Designing a minibinder against a Cohnella acetyltransferase

The target is a putative GNAT family acetyltransferase from Cohnella.

Target sequence: MGNPLGEIKKNVSDIKESIREIKEDVQSTVLGAKEAMNETKDAITRWKSADGTDEIGELIKEENAFVLRGPDGQIGEITYAELGGSTWIINHTYVSPPYRGRGQARRMLRRLADEARAENKKLVPICSFAAAQFKMELEYDDVWERNEM

Starting binder sequence: SPEEPRFIREAPELFYALVSGRLTPEQALERLIQIMRSVPEEISAEELARKIMYAMGIGPDGDATEEQREEIHRALTRLLRYVRAILRMQ

Co-folded model of the target and the binder:
């Protein structure tokens, strides 16, 4: 009915080739994942590190807000709510689309943080932009009120 | 799915740690593989990437241009697809 030993050797050879192909696929996939992780890190870093020296409009303190105003009106804002006597909750950050990508939200956040320092306040970043900045930058550590629980 | 809210809470923290240098890319990948295990495959990599970006303040209402969002979304989607491929090999 055939050569059983020769058939076994062929099957073992086929299995070895299949294992080699699987190993190559795993290695290629892991390499691709590492490359994609580095690309993701770099893309987020480029976004967070935009440091505009453009002073687009005037940055003005309002009640519970810092607003950015240009010649045609308000360009952006960062707002906070007061909690007790010592805490500000940063709850909203907005930049008008034509002015995005130039660091204006960071400019507003820095101004808010400077005011909090001057008034001996701590900050709780509820809005996702401020939360991300506090978690990615060291410059807010002195005013950041972290959850103890 | 109860696993989606946990992933959306944890994945941003991973990327914060990666960008700040508290995690190496290799450590971040290992952790991402772990937290992705519980995420249903019905939720596309593209949708997961959008949810992560929104949680990180990289959404359409944030201080990012359309080009910056597209760049991050492409990279993150590609990353999540590779992580799913790794998980399928296990």
């Amino acid at each position: 009915m055939g050569n059983p030993l020769g058939e076994i050797k062929k099957n073992v050879s086929d299995i070895k080739e299949s294992i080699r192909e699987i190993k190559e696929d795993v290695q290629s996939t892991v390499l691709g994942a590492k490359e994609a992780m580095n690309e993701t890190k770099d893309a987020i870093t480029r976004w967070k590190s935009a440091d505009g020296t453009d002073e687009i409009g005037e940055l003005i303190k309002e009640e519970n807000a810092f607003v950015l105003r240009g010649p045609d009106g308000q360009i952006g804002e960062i707002t906070y709510a007061e909690l007790g006597g010592s805490t500000w909750i940063i709850n909203h950050t907005y930049v008008s689309p034509p002015y995005r990508g130039r660091g204006q939200a960071r400019r507003m956040l820095r101004r808010l943080a400077d005011e909090a320092r001057a008034e001996n306040k701590k900050l709780v970043p509820i809005c996702s932009f401020a939360a991300a900045q506090f978690k990615m930058e060291l410059e807010y550590d002195d005013v950041w009120e972290r959850n103890e629980m | 799915s109860p696993e989606e809210p946990r992933f959306i809470r944890e994945a941003p923290e991973l990327f914060y740690a990666l960008v700040s240098g508290r995690l190496t890319p290799e450590q971040a990948l290992e952790r991402l593989i772990q937290i992705m295990r519980s995420v249903p495959e019905e939720i596309s990599a593209e949708e997961l990437a959008r949810k992560i970006m929104y949680a990180m303040g990289i959404g359409p209402d944030g201080d990012a241009t359309e080009e910056q969002r597209e760049e991050i979304h492409r990279a993150l989607t590609r990353l999540l697809r590779y992580v799913r491929a790794i998980l399928r090999m296990q």

Every structure here is computed, and every effect on binding is a prediction from those models rather than a measurement.

The first step is A75S, in the binder's fourth helix. Ala75 rests against the target's Glu39 and Thr40, with a backbone hydrogen bond to Thr40. In the prediction, the change seems to do nothing. Serine keeps those contacts and adds a hydrogen bond to Thr40, which may only repay the cost of taking its hydroxyl out of water. Alanine stays.

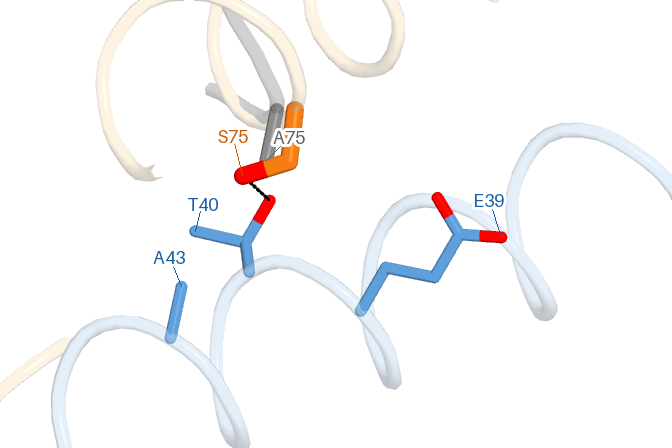
A75S beside the target's Glu39, Thr40 and Ala43, with the old side chain in gray, the new one in orange and target residues in blue. Here and below, any dashes link polar atoms that lie close in one sampled model; the text goes by what most predictions agree on, which may be fewer bonds.

Next is Y54E in the third helix, where Tyr54 makes a backbone hydrogen bond to the target's Ser128. With Y54E installed, the design is predicted to be an equivalent binder. Glutamate only grazes Ser128, so the ring and the lost bond probably contribute little. Tyrosine is kept.

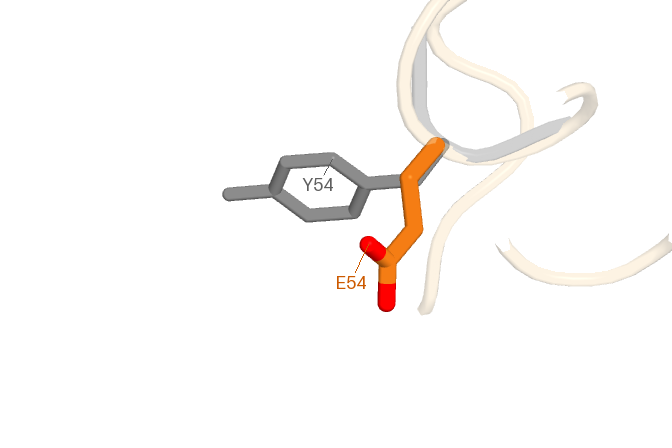
Y54E, with no target residue near enough to be drawn.

M53I alters the neighboring binder residue, a methionine with no lasting contact with the target. All told, the variant is computed to bind more strongly, and it becomes the working design. Isoleucine makes no steady contact either, but things shift elsewhere. The binder's Gly62 moves its backbone hydrogen bond from the target's Arg100 to Trp47, its Arg69 no longer sits near the like-charged Arg100, and its Arg78 loses a salt bridge to the target's Glu35. The branched side chain may change how the binder's helices and loop settle, though the contacts offer no direct explanation.

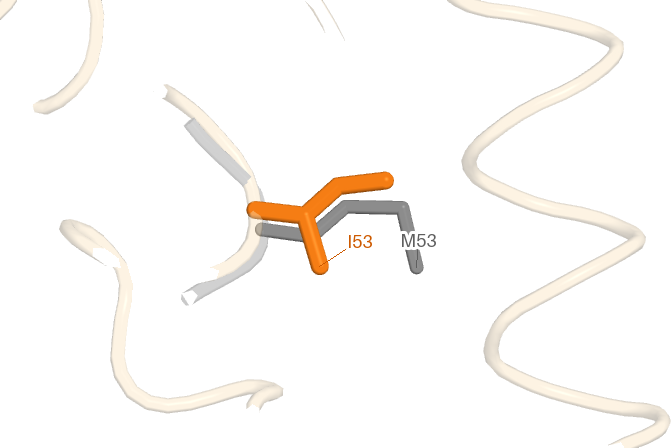
M53I, with no target residue within drawing range.

The following step pairs Y16F with Q68E. Tyr16, in the first helix, lies against the target's Ala132, Lys135 and Met136, while Gln68, in the fourth, leans on the target's Trp47. Together they seem to hurt predicted binding, and both are dropped. Phenylalanine keeps the tyrosine's partners, whereas glutamate only brushes the target's Trp47 and Gly101. A charge may sit poorly against the tryptophan ring, but this step alone cannot separate the two substitutions.

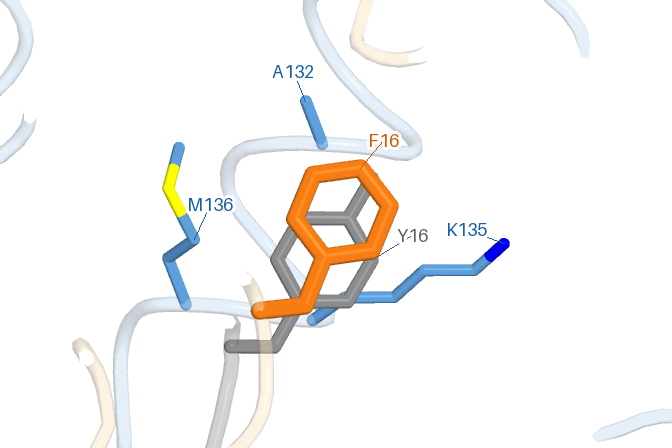
Y16F among the target's Ala132, Lys135 and Met136.

E71I replaces a fourth-helix glutamate that touches the target's Ala43 and forms a salt bridge with its Arg46. With isoleucine installed, the model expects a comparable binder. The bridge is gone and Ala43 is hardly reached, which suggests that this ion pair is worth little, as is common where water competes for the charges. Glu71 remains.

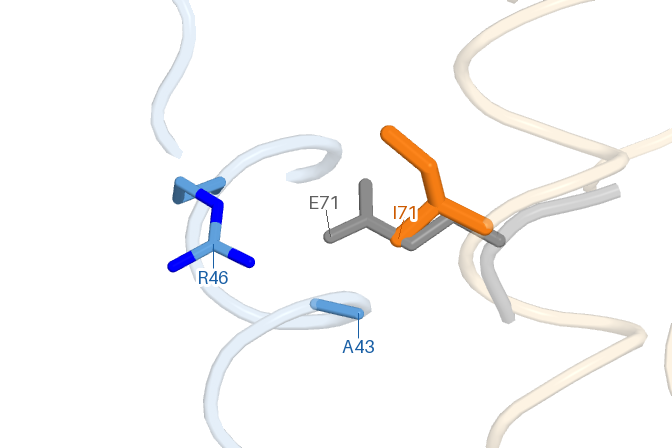
E71I next to the target's Ala43 and Arg46.

E13D shortens an acid in the first helix, where Glu13 both lies along the target's Lys135 and pairs with its charge. Overall, the variant is predicted to bind no differently. Aspartate gives up the packing but holds the salt bridge, so either acid appears able to reach. The working design is unchanged.

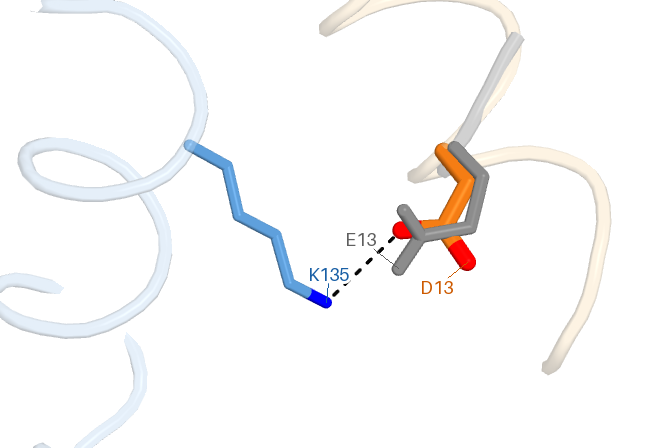
E13D with the target's Lys135.

S20Y and I58W come together. Ser20, in the first helix, touches the target's Met136, and Ile58, in the loop between the third and fourth helices, sits against the target's Trp47. The pair seems to weaken binding in the model. Tyrosine reaches the target's Lys48 and Met136 and hydrogen bonds to Glu137, while tryptophan covers the target's Ile44 and Trp47. However, the binder's Glu13 loses its hold on the target's Lys135, and its Val19 parts from Lys48. The added bulk may displace the first helix, with neither substitution singled out. Both are discarded.

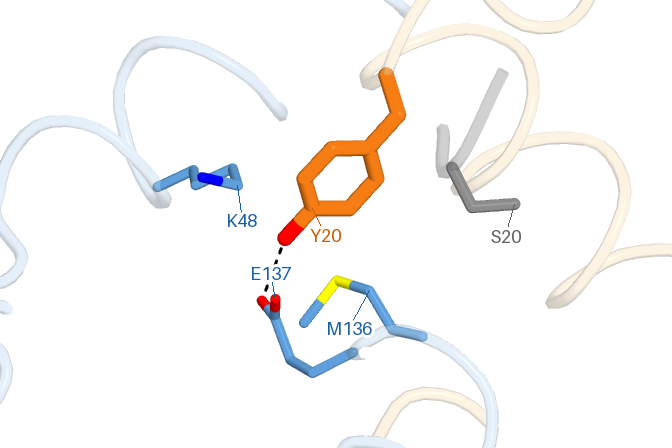
S20Y with the target's Lys48, Met136 and Glu137.

D61E and A64Y both fall in that binder loop. Asp61 skims the target's Thr93, Tyr94 and Arg100, and Ala64 skims its Trp47, Arg100 and Gly101. With both installed, the design is expected to be an equally good binder. Glu61 makes a backbone-to-backbone hydrogen bond with the target's Val95, and Tyr64 lies on Trp47 while bonding to the backbone of the target's Ile44. Among other shifts, the binder's Ile58 leaves Trp47, so gains and losses may cancel. Neither substitution is kept.

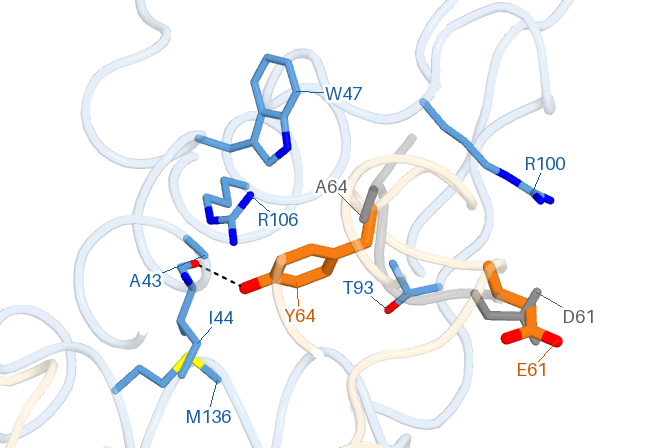
A64Y and D61E, with target residues including Ile44, Trp47, Thr93 and Arg100.

Y16F now returns by itself, removing the hydroxyl from the tyrosine that meets the target's Ala132, Lys135 and Met136. On balance, the variant's computed binding is about the same, and it is not adopted. Phenylalanine touches the same residues, so the hydroxyl looks dispensable. The earlier loss therefore points to Q68E, alone or in combination.

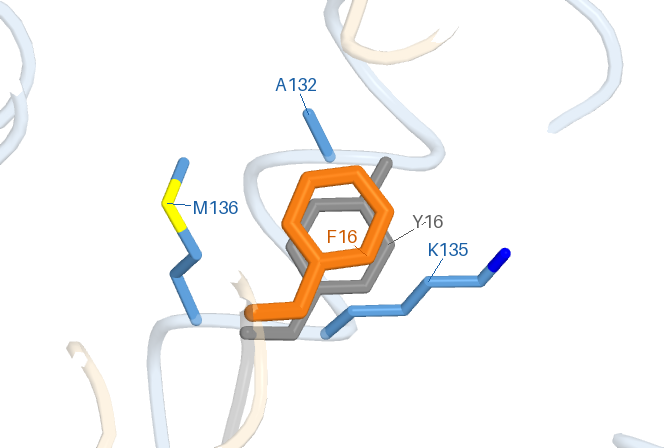
Y16F on its own, facing the target's Ala132, Lys135 and Met136.

D63T changes another residue in the binder's loop. Asp63 hydrogen bonds to the backbone of the target's Gly101, Gln104 and Ala105, touches Val95 and Ala105, and uses its own backbone to bond with Trp47 and Gly101. The change seems to hurt the predicted interaction. Threonine contacts the target's Ala105 and Phe129 but keeps none of those bonds. Backbone NH groups at the start of a helix make a good nest for a negative charge, and a lone hydroxyl is probably a poor replacement. Aspartate stays.

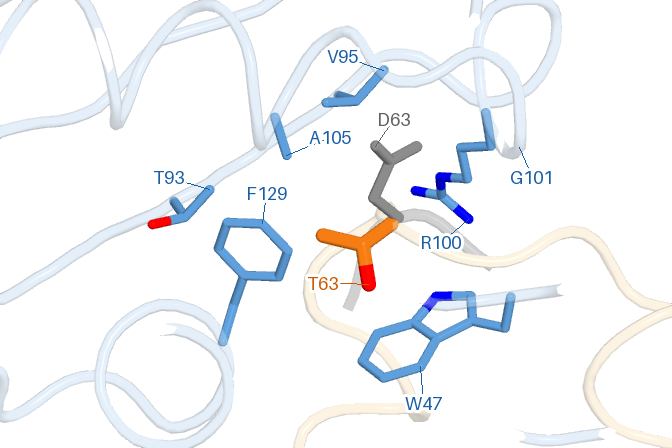
D63T amid target residues including Val95, Gly101, Ala105 and Phe129.

A64R follows, at the alanine that lightly touches the target's Trp47, Arg100 and Gly101. With arginine installed, the design is predicted to be an inferior binder and is set aside. Arg64 lies against Trp47 and bonds to the backbone of the target's Trp47 and Lys48, while the binder's Gly62 switches its bond back to Arg100. Since tyrosine was tolerated here alongside D61E, size alone is an unlikely cause. A positive charge near the target's Lys48 and Arg100 may be the trouble.

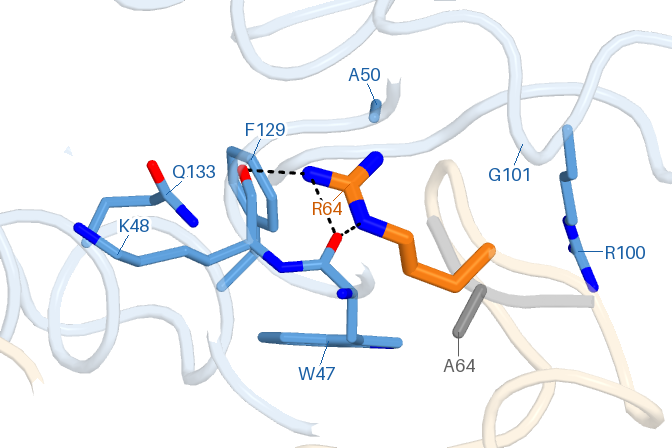
A64R with target residues including Trp47, Lys48 and Arg100.

I86W enlarges a residue late in the fourth helix that rests on the target's Val30. All told, the variant is modelled to bind much as before. Tryptophan spans the target's Val30 and Ala33, so there is apparently room for it but little reward. Isoleucine is retained.

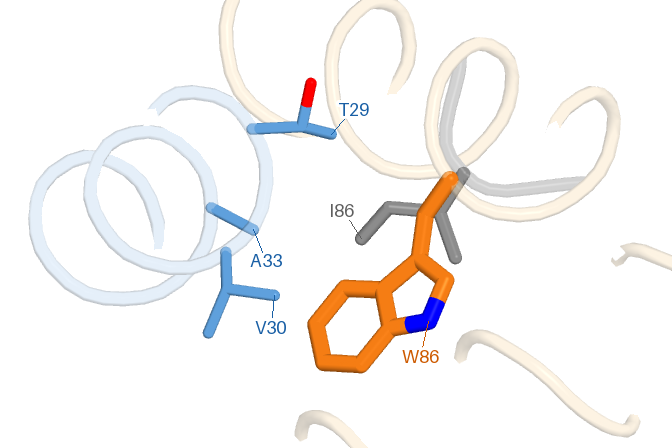
I86W over the target's Thr29, Val30 and Ala33.

D63H puts a ring in place of the aspartate bonded to the backbone of the target's Gly101, Gln104 and Ala105. The substitution seems to lower predicted binding and is not carried forward. Histidine bonds to the backbone of the target's Thr93 and touches a broad patch including Tyr94, Val95, Arg100 and Phe129. The original bonds vanish, as does the one from the binder's Pro60 to Arg100. Wider contact apparently cannot replace a well-placed carboxylate.

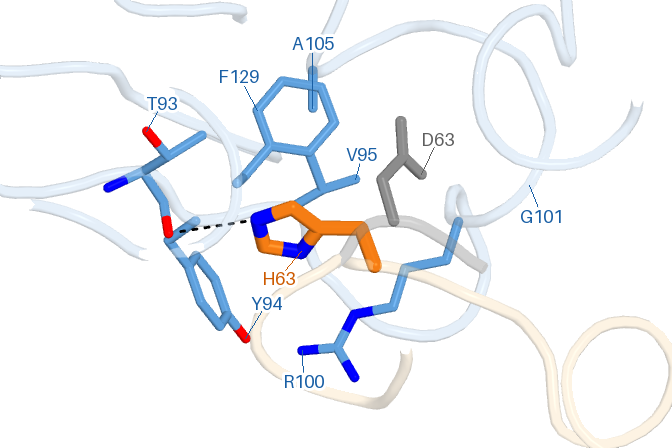
D63H with target residues including Thr93, Tyr94, Val95, Arg100 and Phe129.

A75E revisits the alanine beside the target's Glu39 and Thr40. With glutamate installed, the prediction is for an equivalent binder, so alanine stays. Glu75 preserves the contacts but brings a like charge close to Glu39, which loses its salt bridge with the binder's Arg78. Given the similar result for serine, this position seems forgiving.

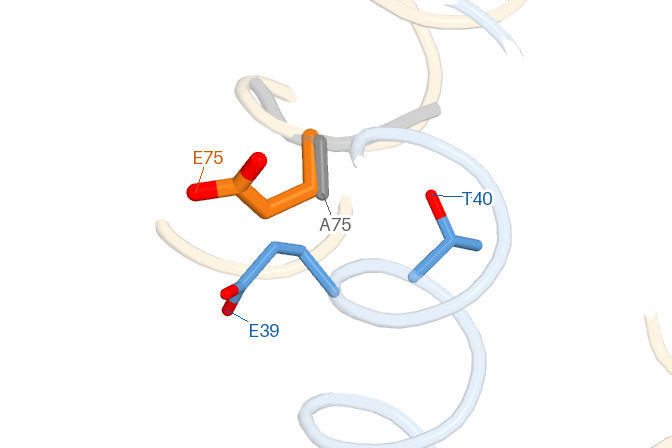
A75E alongside the target's Glu39 and Thr40.

E13D is then combined with Y16I. Glu13 pairs with the target's Lys135, and Tyr16 covers its Ala132, Lys135 and Met136. Taken together, the variant is predicted to bind more strongly, and it becomes the working design. Both new residues keep the old partners. Nearby, the binder's Phe15 gains the target's Met37, its Val19 gains Lys41, and its Ser20 bonds to the backbone of Met136, although its Leu32 leaves Met37. A compact side chain at position 16 may let the first helix sit more snugly. E13D alone made no difference, which points toward Y16I, but isoleucine is never tested alone and the gain could need both.

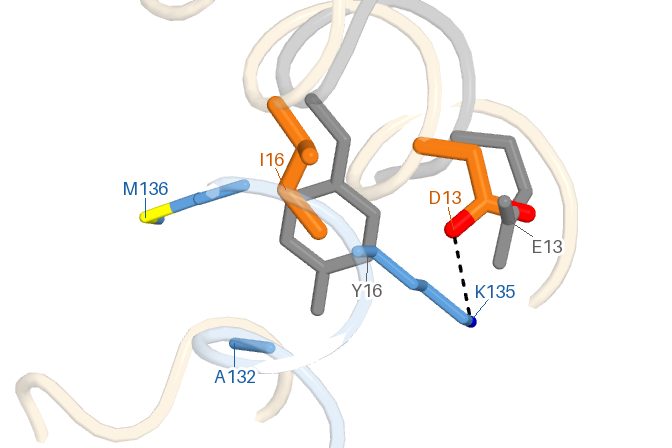
Y16I and E13D against the target's Ala132, Lys135 and Met136.

D63N turns the loop's aspartate, still bonded to the backbone of the target's Gly101, Gln104 and Ala105, into a neutral amide. The change seems to hurt computed binding, and Asp63 is kept. Asparagine touches the target's Ala105 and Phe129 and makes a backbone-to-backbone bond with Gly101, but the side-chain bonds are lost. Its shape is nearly that of aspartate, so the charged carboxylate is probably what matters, consistent with threonine and histidine.

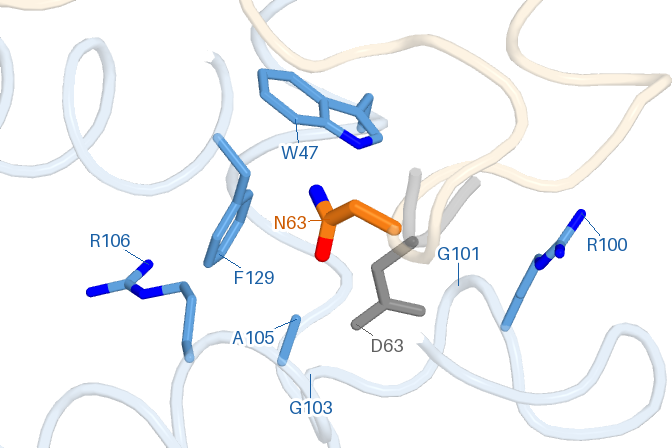
D63N with target residues including Gly101, Gly103, Ala105 and Phe129.

The best design carries E13D, Y16I and M53I. It is predicted to bind far better than the starting design, with a confidently modelled interface.

Final binder sequence: SPEEPRFIREAPDLFIALVSGRLTPEQALERLIQIMRSVPEEISAEELARKIIYAMGIGPDGDATEEQREEIHRALTRLLRYVRAILRMQ

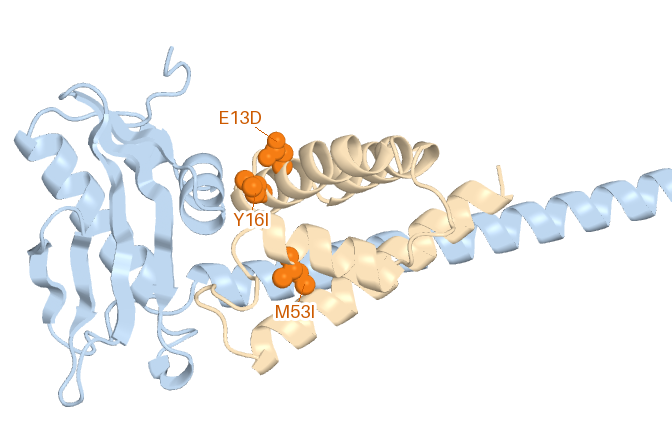
The whole final complex, with the target in pale blue, the binder in pale orange and the side chains that differ from the start as orange spheres.

The predictions favor, most clearly, an aspartate at binder position 63, facing the target's backbone from Gly101 to Ala105. They also favor the compact, nonpolar Ile16 against the target's Ala132, Lys135 and Met136, together with Asp13 pairing with Lys135, and isoleucine at binder position 53, away from the interface.

Much of the remaining modelled interface is hydrophobic. The binder's Phe15, Leu18, Val19, Leu29, Met56, Ile72, Leu76, Leu79 and Tyr82 line the target helix bearing Ala33, Met37, Thr40 and Ile44, though none of them is tested by substitution. The binder's Ile58, Ala64 and Gln68 gather around the target's Trp47, while its positions 54, 71, 75 and 86 tolerate the changes tried.

The predictions argue against threonine, histidine or asparagine at binder position 63, arginine at 64, large aromatics at 20 and 58 together, and probably glutamate at 68. Extra contacts repeatedly fail to improve predicted binding, so a bigger side chain should be weighed against what it displaces.